The starting design was an antibody Fv set against a bacterial FtsK gamma domain-containing protein. Its heavy chain lay along a helical face of the target, while its light chain met the neighbouring loops and the C-terminal tail. All structures and binding outcomes described here were computed, not measured.

Target sequence: MEVSMHEALEPPLSHDETYGRAVAIVLGRREASVSLVQRHLRLGYRATCALFERMQAEGLVAPATGKAKEWVLIREPHE

Starting design: VH: QVQLQQPGAELVKPGTSMKLSCKASGYNITSDYMHWVKQRPGQGLEWIGMILQKYGFIKYNENFKSKATLTVDKSSSTAYMQFSSLTSEDSAVYYCVRVPFGGSKGPPAEVYWGQGTTLTVSS VL: DIVLTQSPASLAVSLGQRATISCRASESVIFNGNNLLHWYQQKPGQPPKLLIFRASNLQSGIPVRFSGSGSRTDFTLTINPVEADDVATYYCHQTSSRPYTFGSGTKLEIK

Computed backbone of the complex, before any changes:
Amino acid sequence: MEVSMHEALEPPLSHDETYGRAVAIVLGRREASVSLVQRHLRLGYRATCALFERMQAEGLVAPATGKAKEWVLIREPHE
Amino acid sequence: QVQLQQPGAELVKPGTSMKLSCKASGYNITSDYMHWVKQRPGQGLEWIGMILQKYGFIKYNENFKSKATLTVDKSSSTAYMQFSSLTSEDSAVYYCVRVPFGGSKGPPAEVYWGQGTTLTVSS
Amino acid sequence: DIVLTQSPASLAVSLGQRATISCRASESVIFNGNNLLHWYQQKPGQPPKLLIFRASNLQSGIPVRFSGSGSRTDFTLTINPVEADDVATYYCHQTSSRPYTFGSGTKLEIK
Repeated sequence: MEVSMHEALEPPLSHDETYGRAVAIVLGRREASVSLVQRHLRLGYRATCALFERMQAEGLVAPATGKAKEWVLIREPHE
Repeated sequence: QVQLQQPGAELVKPGTSMKLSCKASGYNITSDYMHWVKQRPGQGLEWIGMILQKYGFIKYNENFKSKATLTVDKSSSTAYMQFSSLTSEDSAVYYCVRVPFGGSKGPPAEVYWGQGTTLTVSS
Repeated sequence: DIVLTQSPASLAVSLGQRATISCRASESVIFNGNNLLHWYQQKPGQPPKLLIFRASNLQSGIPVRFSGSGSRTDFTLTINPVEADDVATYYCHQTSSRPYTFGSGTKLEIK
């Protein structure tokens, strides 16, 4: 629910702000999809994969079995 | 040890707005989900919504979207649910519920319920 | 919205016997290969207490006489044997699809 009025008049998002938005997209859609986050945040593939690597390091996603650069949401005890 | 402290009762007039509080201890309130649940006397349970403050993630049940606003104040470790324009239909017990987020390691995370606030909107 | 219909609405069971409570979901509650269907116990004046998560997993500290089974749309909570402390209302709850919903409740009494 951020500003949608003037992207050109807003300062660039910080790394932490971009990451927070990426996490919110993944949680909102319940989908750990690189292409989904790329599309919503208008990021390149490499930049988006770095966000998912950070999510993995923080325990939010895990690599899909045997696949680089593909992730699944980590199942919580209550899920 | 996780604890959620809610006031036991609140009495308010119709047409007012107010804020129910839920004070958390034993964990970082911003790093886990906080859910809110409504229960009218002798009736079932309704999910109102959830907030994960660390990521600015908030979701509402559509039925409560115009009624409730969820916030978290990190400095006081307190979650809030603010009502707009109360009616007698809002009289109920309201629970805050901590639901763990993100942990795949460590001790089993537990779902914790506050004791509930009984809200009475007198008309 | 996923509607959870419980049956029966109430039941009375003798101490030492088996109680069986049913929950039917209007749509599958499977998300990422898991049944996100949970069971709660609520006693008067208390918040709900989690008994079973993801259909069949016993929550820490809950007696083994509670068990859950089922998949997709049809779920069962079994209490065997029933003890006096089990007098309560039982709710199923799904977190598969937003909004999250609760069943209508089943009140258990001792005969």

Numbering runs sequentially along each chain and follows no antibody scheme. Binder residues are marked heavy or light.

In CDR-H2, heavy Y55 rested on target Y19, G20 and V23 and hydrogen-bonded to target E58, while heavy F57 covered target A24, L27 and G28. Heavy F101, in CDR-H3, lay against target L27 and L60. The backbone of light T95 and S96, in CDR-L3, held target R30, and light R98 bonded to the backbone of target L27 and G28. Other light-chain residues met the tail at target R75, P77 and H78. Each candidate was built on the best design so far, called the baseline, and compared with it.

## Candidate 1

Under heavy P100Q/V111L with light Y100F, predicted binding was essentially unaffected. In CDR-H3, heavy V111 had rested on target H78 and heavy P100 had grazed target E76, but neither replacement kept a steady contact. In CDR-L3, light Y100 had only brushed target R30, whereas the phenylalanine settled against H78. One contact with the histidine may simply have replaced another. The baseline was kept.

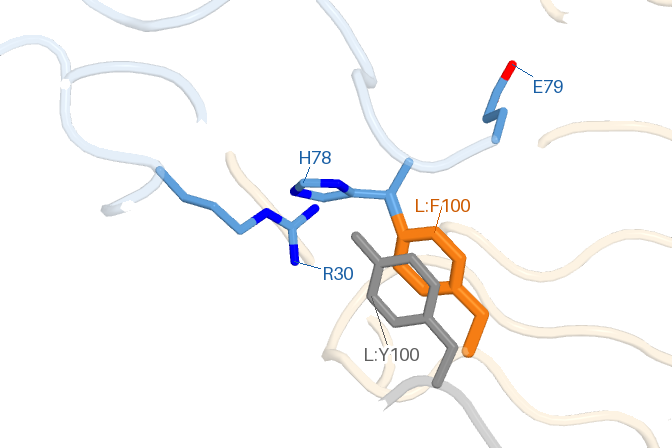
Light Y100F near target R30, H78 and E79, with the old side chain in gray, the new one in orange and the target's residues in blue. Dashes in these pictures mark polar contacts in a single prediction; the text goes by what most predictions agree on, which may be fewer bonds.

## Candidate 2

Heavy Y55K with light N34Y was predicted to leave the binder far less able to bind, and was dropped. No reliable pose emerged, so only the old contacts offered an explanation. Heavy Y55 had supplied both a flat surface for the target helix and a hydrogen bond to target E58. Lysine could in principle pair with the glutamate, but would cover the helix poorly. Light N34, in CDR-L1, had hydrogen-bonded to target R75, a contact that a much larger tyrosine might not reproduce. Either substitution could have caused the decline.

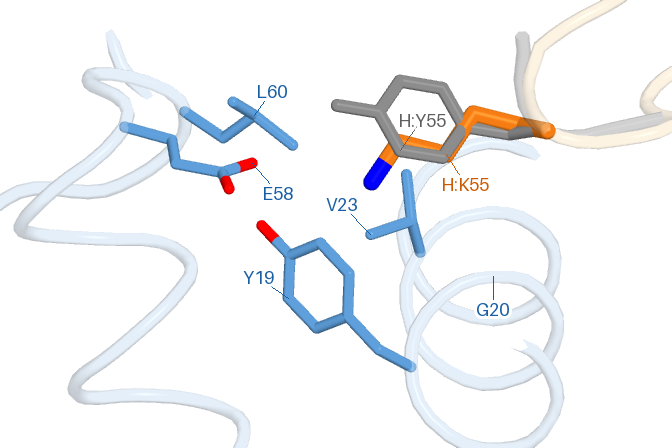
Heavy Y55K, laid onto the baseline pose, beside target Y19, G20, V23, E58 and L60.

## Candidate 3

For heavy L52F/F101P/G102N, the computed verdict was detrimental, and the baseline stood. The model could not place this candidate with confidence. Heavy F101 had covered target L27 and L60, and the backbone of heavy G102 had bonded to target E76. Proline removed the aromatic ring and would constrain the loop, while asparagine added bulk next door. Heavy L52, in CDR-H2, had made only marginal contact with L27. Disturbance of CDR-H3 was a plausible cause, though not an isolated one.

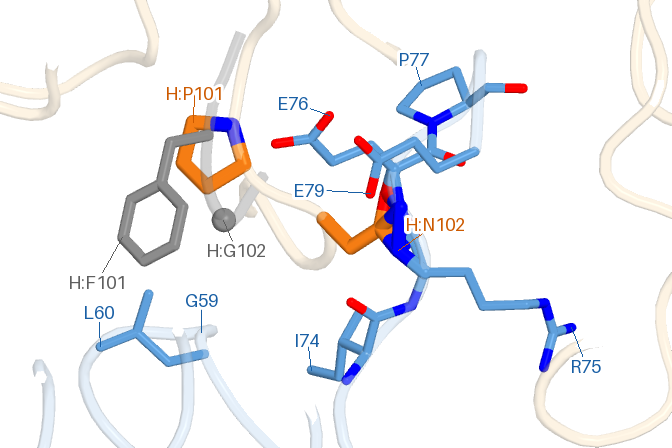
Heavy G102N and F101P near target G59, L60 and the tail from I74 to P77.

## Candidate 4

Following heavy F101D with light R98M, the complex showed severely impaired binding in the prediction, and neither substitution was kept. Its pose was uncertain. Aspartate offered a small, charged group to the two target leucines that heavy F101 had covered, probably a poor match. Methionine removed the like-charge pairing of light R98 with target R30, but also the guanidinium group that had bonded to the backbone of target L27 and G28. Any relief of repulsion was apparently outweighed by the losses.

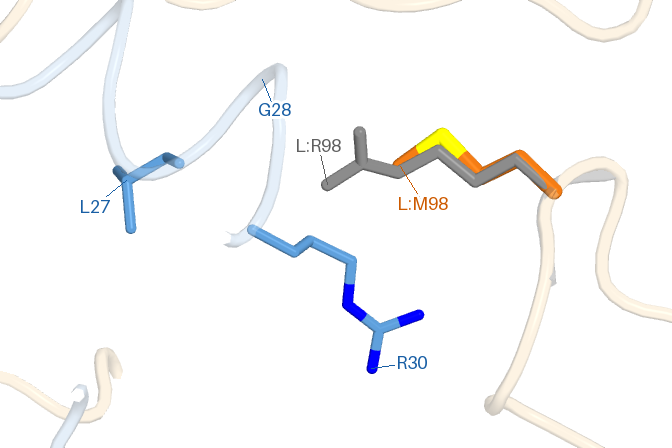
Light R98M, laid onto the baseline pose, beside target L27, G28 and R30.

## Candidate 5

Heavy Y55L/A109F was expected to bind far more weakly than the baseline, and was set aside. No dependable pose was found. Leucine preserved hydrophobic character at heavy 55, but lacked both the ring that lay on target Y19, G20 and V23 and the hydroxyl that reached target E58. Heavy A109 had no stable target contact, although a phenylalanine there could have crowded CDR-H3. Together with the lysine candidate, this suggested a need for tyrosine's combination of shape and polarity.

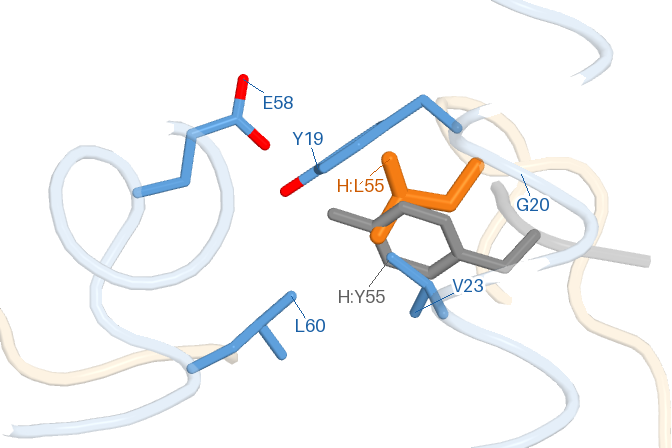
Heavy Y55L beside target Y19, G20, V23, E58 and L60.

## Candidate 6

Under heavy Y33F/F101Y, predicted binding was better, and this became the baseline. Heavy Y101 kept the contact with target L60, exchanged target L27 for V23 and E58, and hydrogen-bonded to E58. Unlike proline or aspartate, tyrosine retained the ring, and its hydroxyl appeared to suit the polar edge of this hydrophobic patch. In CDR-H1, heavy Y33 had only skimmed target L27 and E76, while the less polar F33 pressed against target L27 and P77.

The pose also shifted, bringing heavy V99 onto target P77 and H78 and light F31 onto target L73. The gain could not be divided between the two substitutions.

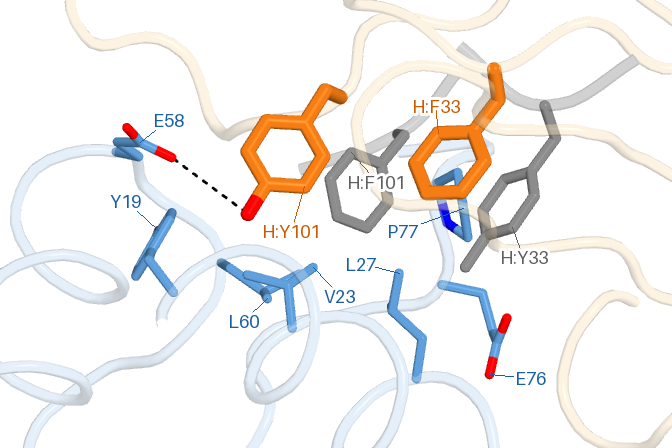
Heavy F101Y and Y33F among target Y19, V23, L27, E58, L60, E76 and P77.

## Candidate 7

Heavy F57L/G103W was modelled as much less able to bind, and went no further. It yielded no trustworthy pose. Heavy F57 had covered target A24 and L27, where leucine would offer a smaller surface. Heavy G103, in CDR-H3, had formed a backbone-to-backbone hydrogen bond with target G59. Such a close approach may have left too little room for tryptophan.

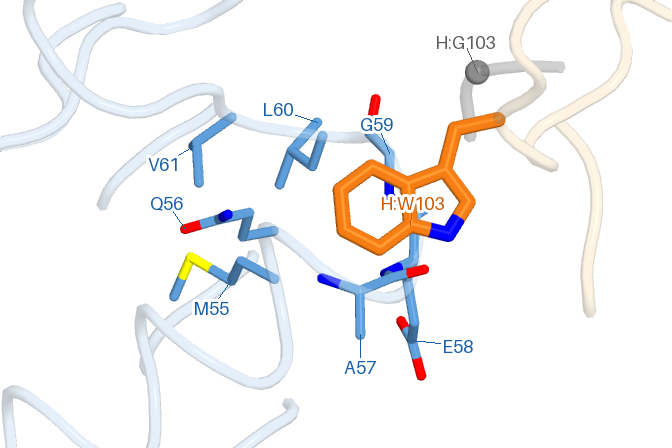
Heavy G103W, laid onto the baseline pose, against the target segment from M55 to V61.

## Candidate 8

The predicted effect of light S96V/S97A was unfavorable, so both CDR-L3 serines stayed. Light V96 preserved the backbone bond to target R30, and light A97 remained as peripheral to R30 as the serine had been. Elsewhere, light R98 gained a bond to the backbone of target G28, while light H38 lost contact with target E79. These small changes did not clearly explain the result.

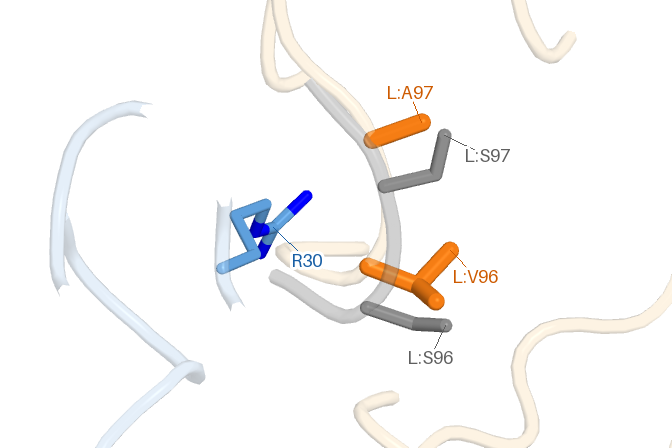
Light S96V and S97A beside target R30.

## Candidate 9

Following heavy M50Q/S104T, modelled binding was impaired, and the baseline was retained. Heavy M50, in CDR-H2, had lightly touched target E76 and P77, and heavy S104, in CDR-H3, had grazed target R75. Neither replacement held a steady contact. The pose moved: light F53 gained target H78, but heavy F33 left target P77, heavy V99 left H78, and heavy Y101 lost its bond to target E58. The cost seemed to arise indirectly, through the positioning of other residues.

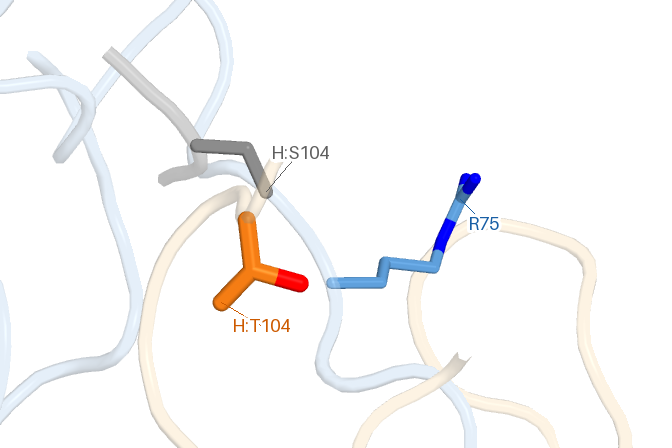
Heavy S104T near target R75.

## Candidate 10

Heavy F57G/G103I was expected to bind far less tightly than the baseline, and was discarded. Its placement on the target was unresolved. Glycine stripped away the side chain that had covered target A24 and L27, while isoleucine put a branched group where heavy G103 had approached the backbone of target G59. As in candidate 7, both positions changed together, so their effects could not be separated.

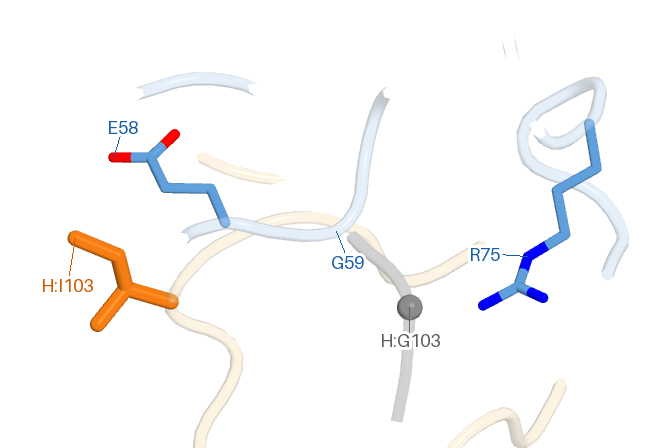
Heavy G103I, laid onto the baseline pose, near target E58, G59 and R75.

## Candidate 11

Under heavy P108Y with light Y100K, computed binding improved, and both substitutions were carried forward. Heavy P108, in CDR-H3, had made no lasting contact, but the tyrosine hydrogen-bonded to target E76 and lay against target H78. Light Y100 had been bonded to E76 in the baseline. The lysine instead bonded to the backbone of H78 and ran alongside target E79. Its positive charge plausibly suited this acidic tail, an advantage that the earlier phenylalanine lacked.

In the shifted pose, the backbone of heavy P100 and Y101 engaged target R75, and heavy P107 met H78. Heavy F33 and V99 lost target P77, and light H38 lost E79. The net effect resembled a new, more polar grip on the tail.

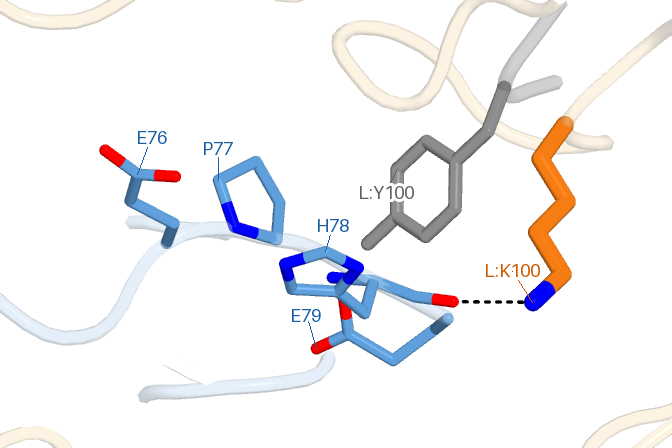
Light Y100K beside target E76, P77, H78 and E79.

## Candidate 12

Heavy G102S/S104K with light L36E was predicted to leave the binder better able to bind, and became the baseline. Heavy G102 had only brushed target E58, whereas the backbone of S102 bonded to target R75. Heavy S104 had lacked a steady partner, but K104 reached the backbone of target A57 and lay on target G59. Carbonyls at the end of a helix are natural partners for lysine, and the threonine tried earlier had much less reach.

Heavy G103 regained its bond with G59, heavy H35 met target H78, and heavy V99 met R75. Meanwhile, heavy Y101 lost its bonds to E58 and R75, and heavy P107 left H78. In CDR-L1, light L36E traded contact with target P77 for a like charge near target E76, so it may have been tolerated more than helpful.

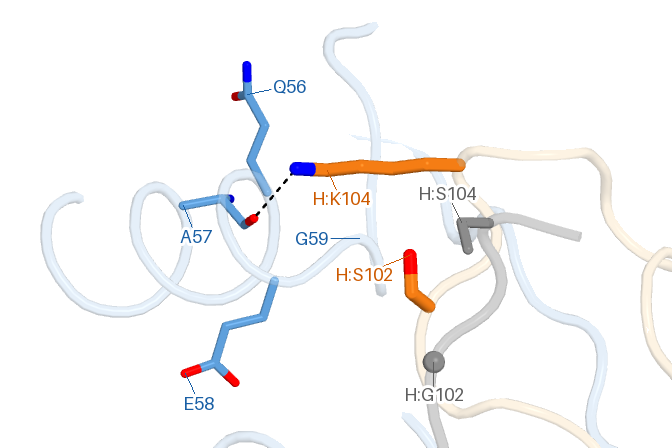
Heavy S104K and G102S near target Q56, A57, E58 and G59.

## Candidate 13

For heavy K105R/G106N, the computed verdict was strongly detrimental, and the baseline was unchanged. Neither lysine nor arginine at heavy 105 held the target steadily. The backbone of heavy G106, however, had bonded to target R75, and the asparagine lost that contact. Heavy H35 also let go of target H78 and heavy V99 of R75, with only a bond from light N32 to the backbone of target L73 in return. Glycine may have allowed a turn that CDR-H3 needed to hold the tail.

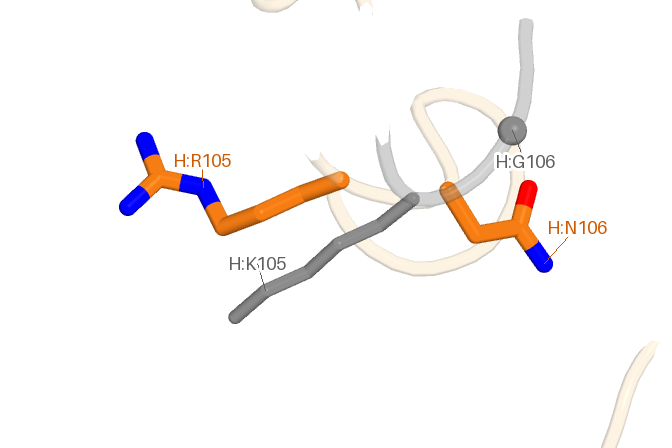
Heavy G106N and K105R, with the old binder laid onto the new pose and no target residue close enough to be drawn.

## Candidate 14

Following heavy I58T/G103Q/P107D, predicted binding declined, and the candidate was not adopted. Heavy 58, in CDR-H2, had no stable contact in either form. Heavy Q103 kept the backbone bond with target G59 and added contacts with target I74 and E76, so a side chain could fit there. Heavy D107, though, lost the proline's backbone bond to target R75. Heavy H35 left target H78, heavy V99 moved from R75 to E76, heavy F33 also met E76, and light F31 reached R75. The rearranged hold on the tail was apparently a poorer one.

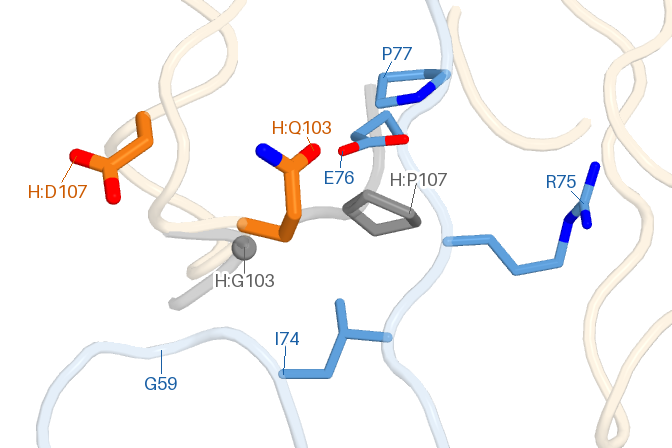
Heavy G103Q and P107D near target G59, I74, R75, E76 and P77.

## Candidate 15

Heavy G103Q/K105R was expected to bind more weakly than the baseline, and was not kept. Heavy Q103 again preserved the bond with target G59, this time touching target I74 and R75, while heavy R105, like the lysine, had no steady partner. Heavy P100, S102 and G106 all lost their backbone bonds to R75. New contacts from heavy M50 to target H78, heavy Y108 to R75 and light R54 to the backbone of I74 seemed not to compensate. Because the decline was smaller than in candidate 13, which shared heavy K105R, that substitution alone probably did not explain the earlier large loss.

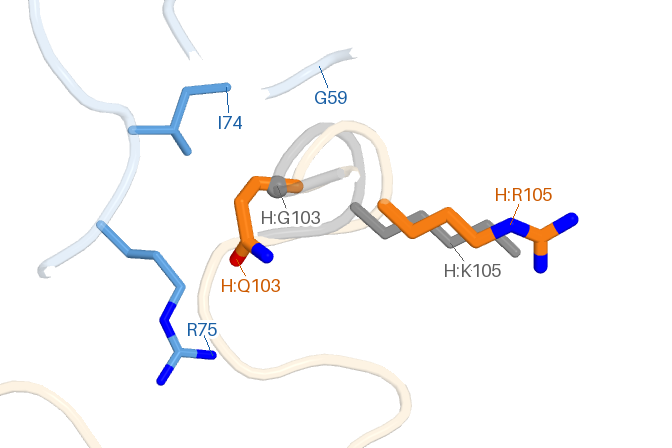
Heavy G103Q and K105R near target G59, I74 and R75.

## The resulting design

The best design overall was candidate 12, carrying heavy Y33F/F101Y/G102S/S104K/P108Y and light L36E/Y100K. It was predicted to bind far better than the start, with a confidently modelled interface.

Final design: VH: QVQLQQPGAELVKPGTSMKLSCKASGYNITSDFMHWVKQRPGQGLEWIGMILQKYGFIKYNENFKSKATLTVDKSSSTAYMQFSSLTSEDSAVYYCVRVPYSGKKGPYAEVYWGQGTTLTVSS VL: DIVLTQSPASLAVSLGQRATISCRASESVIFNGNNELHWYQQKPGQPPKLLIFRASNLQSGIPVRFSGSGSRTDFTLTINPVEADDVATYYCHQTSSRPKTFGSGTKLEIK

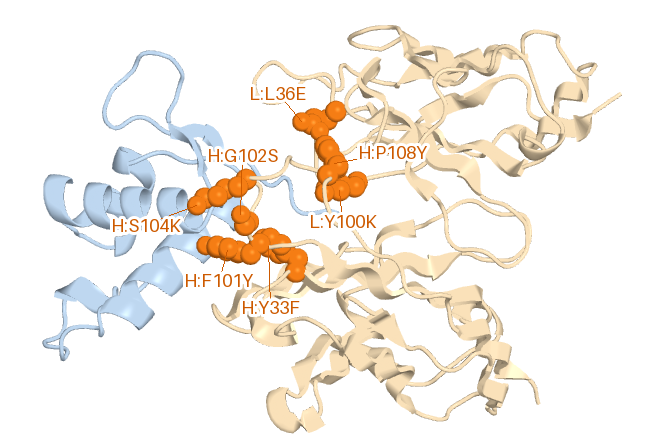
The whole final complex, with the target in pale blue, the binder in pale orange and the side chains that differ from the start as orange spheres.

## What the predictions favored

Every candidate combined substitutions, so preferences at single positions remained inferences. On the helical face, from target Y19 to G28 and across to L60, the predictions favored aromatic cover: phenylalanine at heavy 33 and 57, and tyrosine at heavy 55 and 101. In the final model, these tyrosines also hydrogen-bonded to target E58 and Y19, respectively.

Target R75 was held by the CDR-H3 backbone at heavy P100, S102, G106, P107 and A109, which made loop shape a priority. The predictions favored glycine at heavy 103 and 106, proline at heavy 107, and a long, positive side chain at heavy 104 to reach the backbone of target A57. Tyrosine at heavy 108 arrived with a gain, although its direct contacts did not persist.

The end of the tail, target P77 to E79, suited hydrogen-bond donors and positive charge, supplied by heavy H35, light K100 and light R98. That arginine formed a salt bridge with E79 and bonded to the backbone of target L27 and G28, while the neighbouring CDR-L3 backbone held target R30.

The predictions argued against removing the rings at heavy 55, 57 or 101, adding bulk at heavy 103, and trading the backbone bonds around target R75 for extra side-chain packing.